Minibinder variants against glycosyltransferase EpsH

Target, glycosyltransferase EpsH: MDKIAPEISVIVPVLNEAKYLEPTLDSIVNQNTNTPYELIVVDNGSTDGSLDIAKRYTDIVLRCEEPGIGATRHFGAINSNDNSRYFVFIDADTIIPGYFLAYIYEAFKTNPDLIAFSTGFKFSERSKKIKFAEGVANEYFSLRDKLNSVTLPGFNTIVRRSVYFKCGGYHNVLLEDVDFSRRIGRLGTVRYFPQIKVVNSSRRLEATGLLGTLYYYSQLDLGWELNSTWVDNLTKKVGIADLRKYIGIR

Starting binder: MARFLYLLIRLFELVRRARDGEEDDGDRERRREILREMEEVLEEQGREVEAQARRNAGAGAEAQEDSADAAENHGAFVIVFNHVRAYVERNYL

The two are predicted to dock like this:
């Protein structure tokens, strides 16, 4: 079997995700596409068997020593195959549909001005409260797209390799995806395609519900670095031991 | 919900303009007006939630649960709005 240089690099950051990782990686290696692609798993210090799982799915399992998801995603990008033209950033708890990579390849081929995009999502848990919060979140992204102000969430970001490096890529900062979105948005067309849906774990939303979802997006746009008094008070009200962990304040 | 989210995104753009040094003389008042409009949207939503709860008081369990869910969701919007307003008032008004 001859190896073909990849057109797409799928980059999955991992930190203690053994519970979720196998379905995610399974969805990536079983893609229905003729486009050559590589799967890069970047470990940020897992101790729970995540590495053993990842090694069953790809030979490209990297270790990023610098703590932080921005550094971890960036490490995958800088260690990708030089022939790769498109980066796909998928979190370790995100299941993609079988047509996903084929769609990405065609979207870039048929839209030469398109530099980056994200897609819609569903949560794996389907309770009424989760579905309502899911609707709020997807509506938020759709409104941003309509207003030409797309925010690319870190768990689901697709970008041209050349543009990724031209804007400097992910920085290792709080709200790394907001920081990246602002820089890349100055370079060309960024879109949100709600009709293409990934399945994301609802674990953070289950902890915080609609409130956590609204705080997350407020953080993304207000640079809520954050009066920790507000976070601590909210944690007491909702009974969550560490809301920061569940809504992405790290 | 759609109106509130639209106003929130517009508020975010005005905050971004302030951070990037792009705001004009009217932006401070626009931020105040958007916050007032957001509050008005939530007040009307609150009245609608209260009216629905009164209509469903004698209805079946599913209708009563739907009214309770609507009230809980409304409360979440109000809590987040109050924190966003306090943040904007402290830093951008």
């Amino acid at each position: 079997m001859d190896k073909i240089a990849p057109e797409i690099s799928v980059i999955v950051p991992v930190l203690n995700e053994a519970k979720y990782l196998e379905p995610t990686l399974d969805s990536i290696v079983n893609q229905n596409t003729n486009t050559p692609y590589e799967l890069i798993v970047v470990d940020n210090g897992s101790t729970d068997g995540s590495l053993d799982i990842a090694k069953r799915y790809t030979d490209i399992v990297l270790r990023c020593e610098e703590p932080g998801i921005g550094a971890t995603r960036h490490f995958g990008a800088i260690n990708s195959n030089d022939n790769s033209r498109y980066f796909v950033f998928i979190d370790a708890d995100t299941i993609i549909p079988g047509y996903f990579l084929a769609y990405i390849y065609e979207a870039f081929k048929t839209n030469p001005d398109l530099i980056a995009f994200s897609t819609g999502f569903k949560f794996s848990e389907r309770s009424k409260k989760i579905k309502f919060a899911e609707g709020v979140a997807n509506e938020y992204f759709s409104l941003r797209d309509k207003l030409n102000s797309v925010t690319l969430p870190g768990f689901n970001t697709i970008v041209r390799r050349s543009v990724y490096f031209k804007c400097g890529g992910y920085h290792n900062v709080l709200l790394e995806d907001v920081d990246f979105s602002r820089r890349i948005g100055r370079l060309g067309t960024v879109r949100y395609f709600p009709q293409i849906k990934v399945v994301n774990s609802s674990r953070r939303l289950e902890a915080t519900g609609l409130l956590g979802t609204l705080y997350y997006y407020s953080q993304l746009d207000l640079g809520w670095e954050l009066n920790s008094t507000w976070v601590d008070n909210l944690t007491k009200k909702v009974g969550i031991a560490d809301l920061r962990k569940y809504i992405g304040i790290r | 919900m759609a109106r509130f989210l639209y106003l929130l995104i517009r508020l975010f753009e005005l905050v971004r303009r302030a951070r990037d040094g792009e705001e004009d003389d009217g932006d401070r008042e626009r931020r105040r007006e958007i916050l007032r409009e957001m509050e008005e949207v939530l007040e009307e939503q609150g009245r609608e939630v209260e009216a629905q709860a009164r209509r469903n008081a004698g209805a079946g369990a599913e209708a009563q649960e739907d009214s309770a869910d609507a009230a809980e969701n409304h409360g979440a919007f109000v809590i987040v709005f109050n924190h966003v307003r306090a943040y904007v008032e402290r830093n951008y008004l």

All structures and binding outcomes here are computed predictions, and none has been measured.

Round 1 makes Glu13Lys+Arg90Thr in the starting binder, on helices 1 and 3, where neither old residue keeps a steady contact with the target. Quick pass on the pair: predicted binding seems unchanged. Binder Lys13 hydrogen-bonds to the backbone of target Leu147, while Thr90 stays clear. The new bond may merely replace one to water. The start remains the running best.

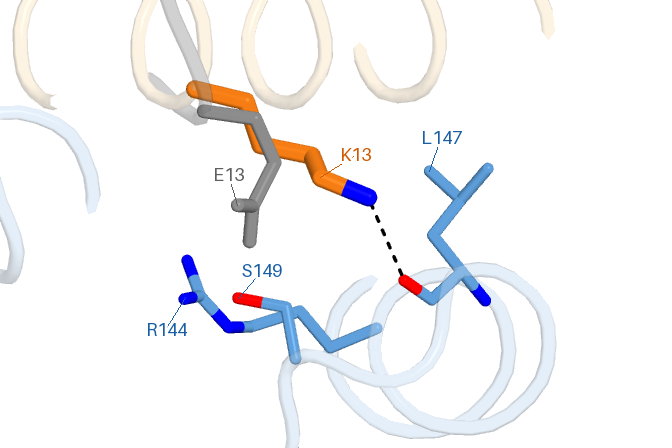
Glu13Lys near target Arg144, Leu147 and Ser149, with the old side chain gray, the new one orange and target residues blue. Each close-up shows one of several predicted models, with close polar atoms joined by dashes; only those that persist from model to model count as bonds in the text.

Round 2 tries Tyr6Val+Phe12Arg+Ile79Trp. On binder helix 1, Tyr6 touches target Leu147, and Phe12 lies against target Tyr217, Ser218, Asp221 and Leu222. On helix 3, Ile79 meets target Leu211. Modelled in complex with the target, this variant is seemingly a far weaker binder. It has no reliable placement, so contacts cannot explain the drop, though removing two aromatic rings from the interface may contribute.

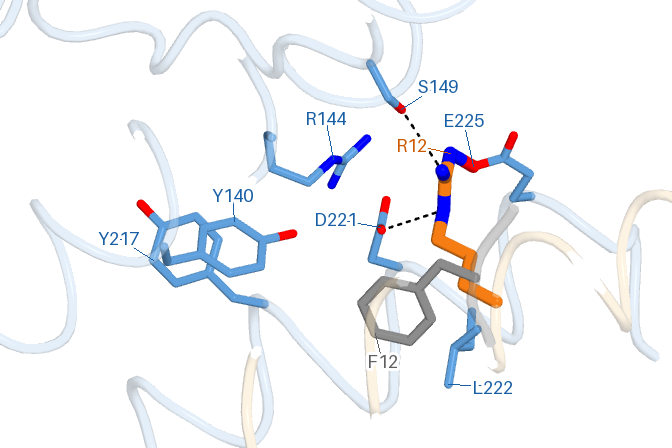
Phe12Arg with target Tyr140, Arg144, Tyr217, Asp221 and Leu222.

Round 3 is Ile9Tyr+Ile79Tyr. Binder Ile9, on helix 1, nestles among target Tyr140, Leu143, Arg144 and Leu147, and binder Ile79 touches target Leu211. Bottom line on the two tyrosines: much poorer predicted binding. No trustworthy complex emerges. A tyrosine may be too bulky for the space Ile9 fills, but either mutation could be responsible.

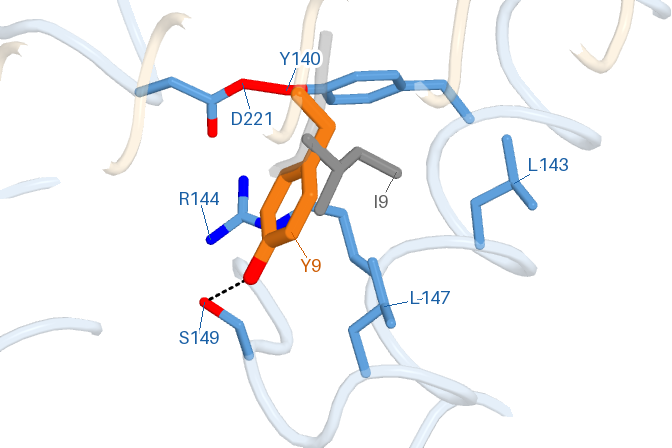
Ile9Tyr with target Tyr140, Leu143, Arg144 and Leu147.

Round 4 places Ala2Arg+Glu13Gln on helix 1. Binder Ala2 only grazes target Glu139 and Leu143, and binder Glu13 has no regular partner. Quick pass on this pair: it seems to help predicted binding and becomes the running best. Binder Arg2 forms a salt bridge with target Glu139, although it also nears the positive target Lys146. Binder Gln13 brushes target Leu147 and Ser149. The gain could reflect the longer side chain at position 2, the loss of charge at 13, or both.

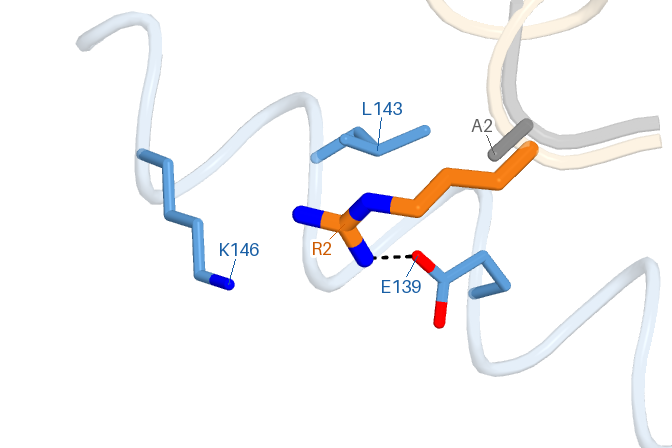
Ala2Arg with target Glu139, Leu143 and Lys146.

Round 5 tests Phe12Ile+Ala76Arg. Binder Phe12 rests on target Ser218, Asp221 and Leu222, while binder Ala76, on helix 3, sits against target Leu210 and Leu211. The modelled variant is seemingly a much weaker binder and is set aside. Its position on the target is uncertain. A long, charged arginine probably fits poorly against two leucines, though the lost ring at position 12 may also matter.

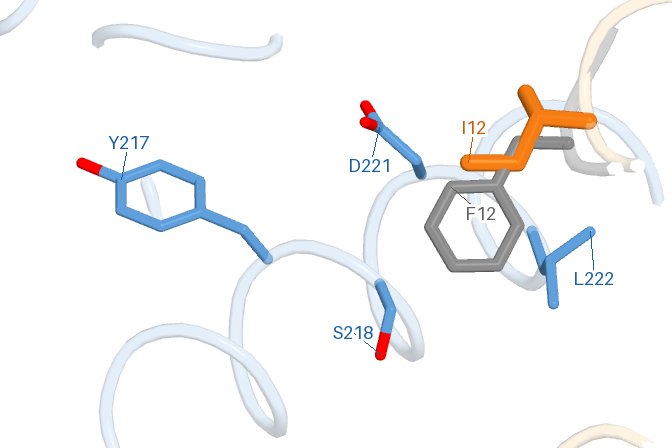
Phe12Ile with target Tyr217, Ser218, Asp221 and Leu222.

Round 6 makes Asp69Leu on helix 3, where the aspartate just reaches target Lys129. Bottom line on Asp69Leu: improved predicted binding, and it joins the running best. The leucine lies against target Lys128 and Lys129, while elsewhere binder His83 loses its hydrogen bond to target Tyr215. Lysine has a long hydrocarbon stem beneath its charged tip, and covering those stems may be worth more here than a loosely placed negative charge.

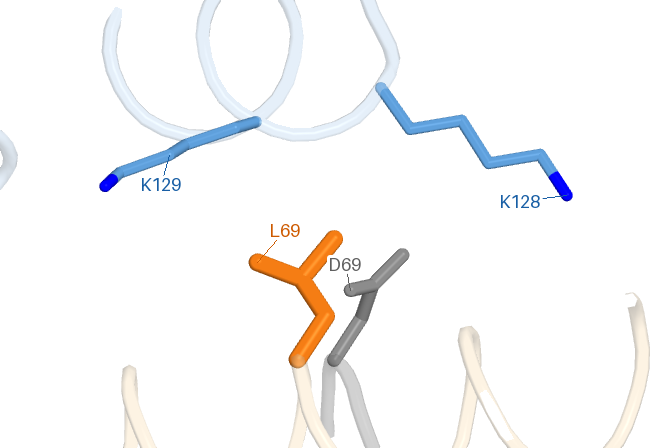
Asp69Leu with target Lys128 and Lys129.

Round 7 brings Phe12Gln+Glu33Arg+Ala61Asp. Binder Phe12 touches target Ser218, Asp221 and Leu222, whereas binder Glu33 on helix 2 and Ala61 on helix 3 make no lasting contact. Quick pass on the trio: it seems to help predicted binding, and all three are carried forward. Binder Gln12 hydrogen-bonds to target Tyr140 and Arg144 and to the backbone of target Tyr217, Ser218 and Leu220. The other two remain off the interface. An amide both donates and accepts hydrogen bonds, so it may satisfy polar groups that a phenyl ring cannot, but this round alone does not separate the mutations.

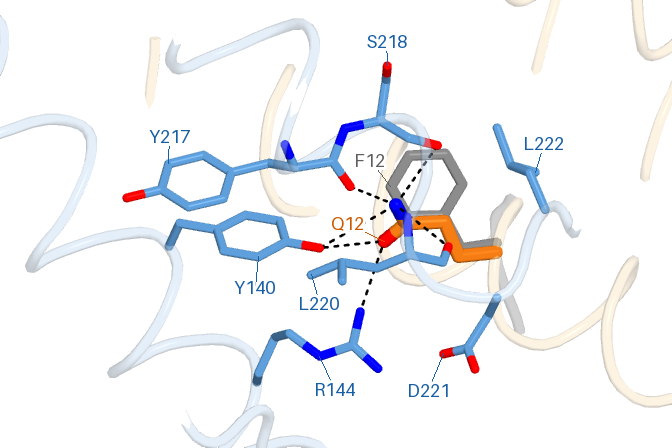
Phe12Gln with target Tyr140, Arg144, Tyr217, Ser218 and Leu220.

Round 8 tries Gln12Trp+Phe77Trp. Binder Gln12 holds that polar network, and binder Phe77, on helix 3, fits against target Phe132, Leu210 and Leu214. Modelled with the target, the variant is seemingly a far weaker binder. Of the network, binder Trp12 keeps only the bond to the target Ser218 backbone. Binder Trp77 trades target Phe132 and Leu210 for Val136. Both large rings may be poor fits.

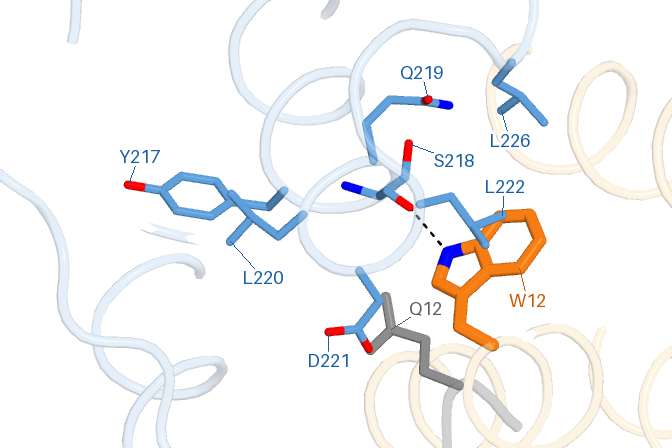
Gln12Trp with target Ser218, Asp221, Leu222 and Leu226.

Round 9 makes Gln12Phe alone, replacing the amide that links target Tyr140 and Arg144 to the target backbone around Ser218. Bottom line on this reversal: poorer predicted binding, so glutamine stays. The ring again touches target Ser218, Asp221 and Leu222, without the hydrogen bonds. Since binder Arg33 and Asp61 are still present, this isolates a benefit of Gln12, most likely its polar network.

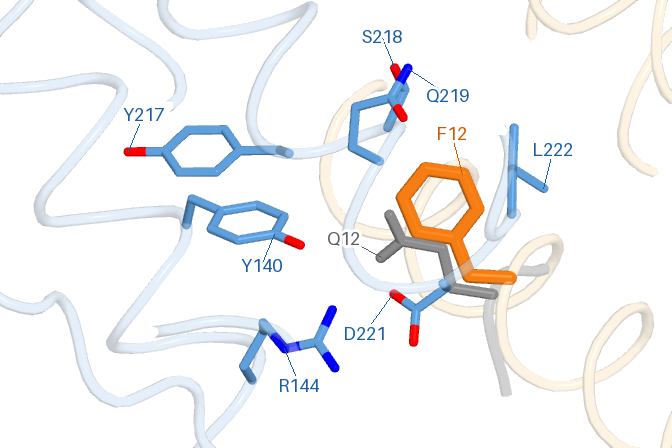
Gln12Phe with target Tyr140, Arg144, Ser218, Asp221 and Leu222.

Round 10 is Ile79Val, shortening a helix 3 side chain that touches target Leu211. Quick pass on Ile79Val: it seems binding-neutral in the prediction, and the running best keeps isoleucine. Valine reaches the same leucine, which suggests the extra carbon contributes little.

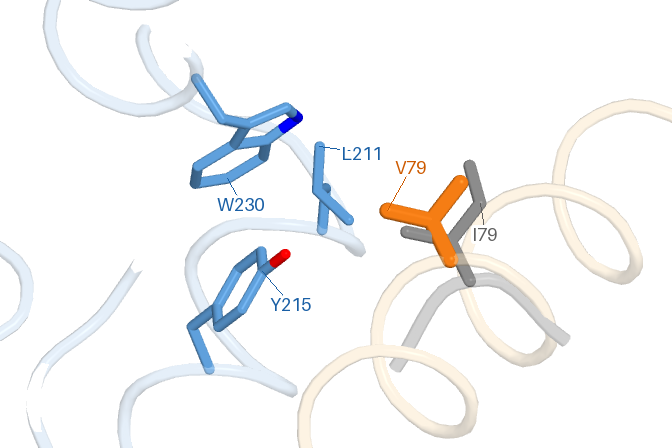
Ile79Val with target Leu211, Tyr215 and Trp230.

Round 11 reverses a charge with Arg2Glu. The binder's arginine pairs with target Glu139, touches target Leu143 and lies near target Lys146. The modelled variant is seemingly no different as a binder, so arginine is retained. Glutamate still lies against target Glu139 and Leu143, despite facing a like charge. The salt bridge therefore looks dispensable, and contact along the side chain may matter more.

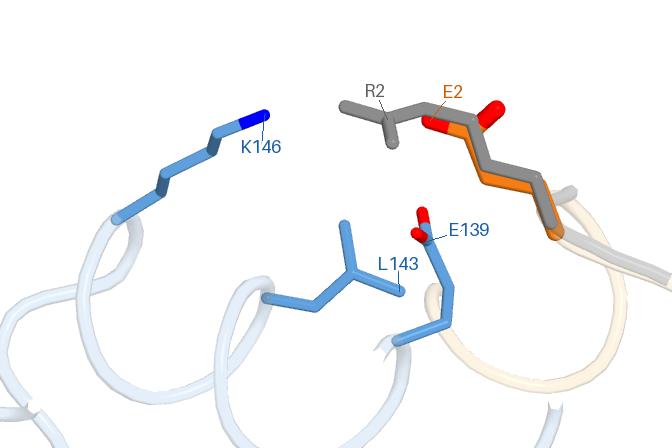
Arg2Glu with target Glu139, Leu143 and Lys146.

Round 12 tests Asn73Trp on helix 3, where the asparagine touches target Phe132 and Leu210. Bottom line on Asn73Trp: predicted binding is about the same, and it is not adopted. Tryptophan adds target Ala133, Val136 and Leu214 to those partners. However, binder Leu5 loses target Val136 and Glu139, and binder Gln12 loses its bond to target Tyr140, so gains and losses may cancel.

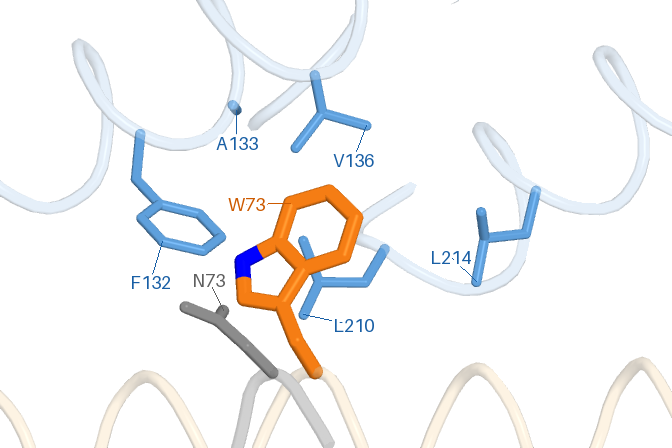
Asn73Trp with target Phe132, Ala133, Val136, Leu210 and Leu214.

Round 13 combines Arg2Ile+Glu72Met. Both old binder residues form salt bridges, Arg2 with target Glu139 and Glu72, on helix 3, with target Lys129. Quick pass on the pair: it seems to hurt predicted binding. Binder Ile2 still touches target Glu139, but Met72 finds no stable partner. Given the tolerance at position 2 in round 11, the lost Glu72 bridge is the likelier cause, though it is not tested alone.

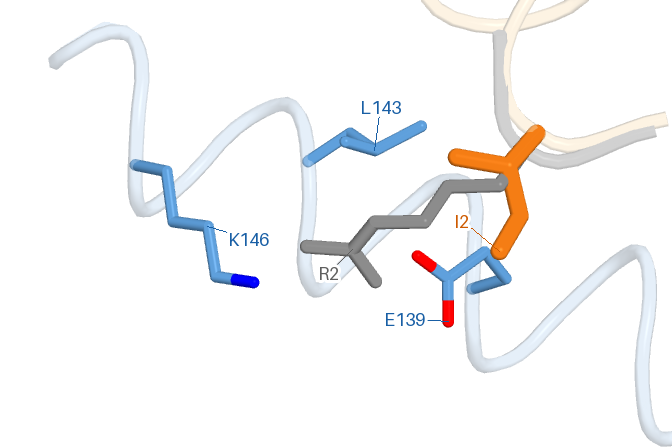
Arg2Ile with target Glu139, Leu143 and Lys146.

Round 14 makes Val84Ser on helix 3, where the valine sits against target Leu222 and Trp224. In the modelled complex, this variant is seemingly a weaker binder. Serine only skims target Ser218, Gln219 and Leu222. A small polar side chain probably leaves this hydrophobic patch poorly covered.

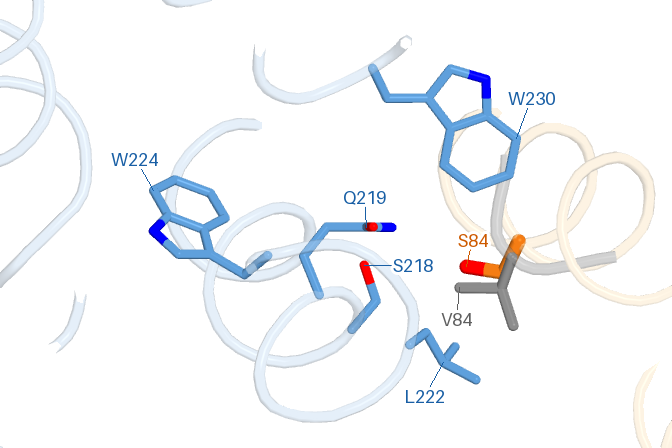
Val84Ser with target Ser218, Gln219, Leu222 and Trp224.

Round 15 puts Val15Lys+Arg16Leu on helix 1. Binder Val15 touches target Leu222, and binder Arg16 lies against target Asp221, near target Arg186. Bottom line on the pair: poorer predicted binding. The lysine bonds to the target Asp221 backbone and the leucine meets target Arg182, but binder Gln12 and Gln13 lose their bonds to the backbone of target Leu220 and Leu147. Those losses, with less cover for target Leu222, may outweigh the new contacts.

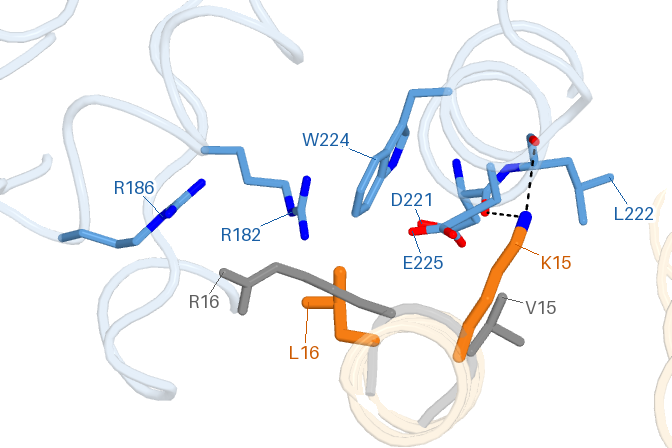
Val15Lys+Arg16Leu with target Arg182, Arg186, Asp221 and Leu222.

Round 16 is Leu8Glu+Glu72Gln+Phe77Leu. In the binder, Leu8 on helix 1 touches target Ser218, Glu72 pairs with target Lys129, and Phe77 meets target Phe132, Leu210 and Leu214. The modelled variant is seemingly a far weaker binder. The binder shifts on the target: its Glu8 bonds to target Gln219, its Gln72 lacks the salt bridge, and its Leu77 moves to target Tyr215 and Gln219. Losing both the ring and the charge pair may unseat helix 3, though the new charge at position 8 could contribute.

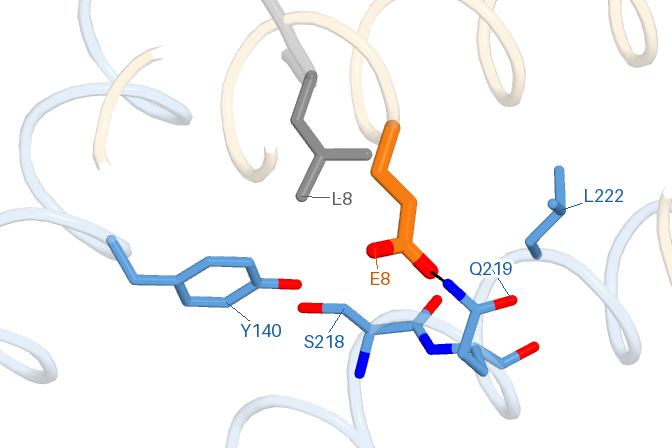
Leu8Glu with target Tyr140, Ser218, Gln219 and Leu222.

Round 17 tries Ile9Met+Tyr87Ala. Binder Ile9 sits among target Tyr140, Leu143, Arg144 and Leu147. Binder Tyr87, on helix 3, covers target Leu222 and Trp224 and bonds to that leucine's backbone. Quick pass on the pair: it seems to hurt predicted binding badly. Methionine keeps the isoleucine's partners, while alanine gives up the tyrosine's and touches only target Trp230. That suggests the missing tyrosine matters, but methionine may also disturb helix 1, where binder Gln12 loses its hold on target Leu220.

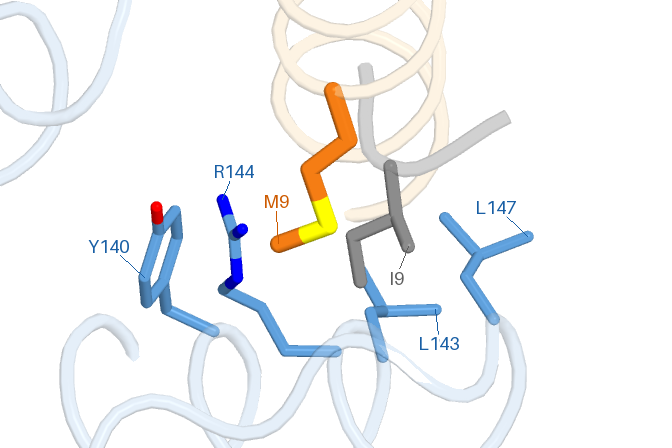
Ile9Met with target Tyr140, Leu143, Arg144 and Leu147.

The best design overall is the round 7 variant, carrying Ala2Arg+Phe12Gln+Glu13Gln+Glu33Arg+Ala61Asp+Asp69Leu. It is predicted to bind far better than the start, and its interface is confidently modelled.

Best design: MRRFLYLLIRLQQLVRRARDGEEDDGDRERRRRILREMEEVLEEQGREVEAQARRNAGAGDEAQEDSALAAENHGAFVIVFNHVRAYVERNYL

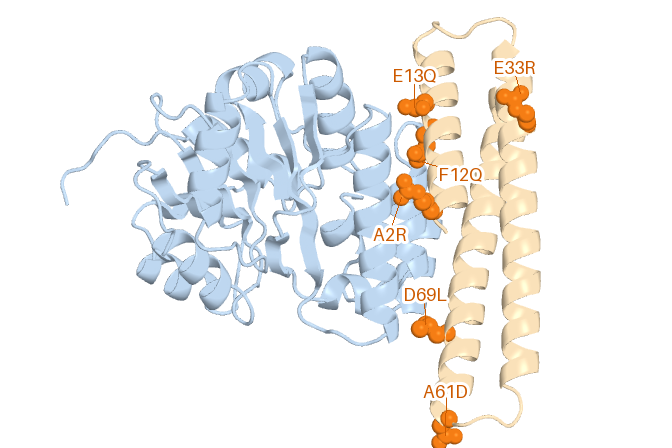
The whole final complex, with the target pale blue, the binder pale orange and side chains that differ from the start as orange spheres.

The predictions favor a binder that presents two helices, with a well-placed polar residue amid hydrophobic contacts. On helix 1, position 12 does best as glutamine among the residues tried, bonding to target Tyr140, Arg144 and the backbone around Ser218. Beside it, the best design keeps aliphatic Ile9 against target Leu143 and Leu147, and Val15 against target Leu222. Binder position 2 accepts either charge.

On helix 3, the predictions favor leucine over aspartate at 69, against target Lys128 and Lys129, and valine over serine at 84, against target Leu222 and Trp224. Combined mutations suggest, less firmly, keeping an acid at binder position 72, a small residue at 76, phenylalanine at 77 and tyrosine at 87. Tryptophan at 73 and valine at 79 are tolerated without gain. The changes to avoid are those that put an aromatic ring in place of binder Gln12, strip nonpolar cover from target Leu222 and Trp224 or, probably, push charge against target Leu210 and Leu211.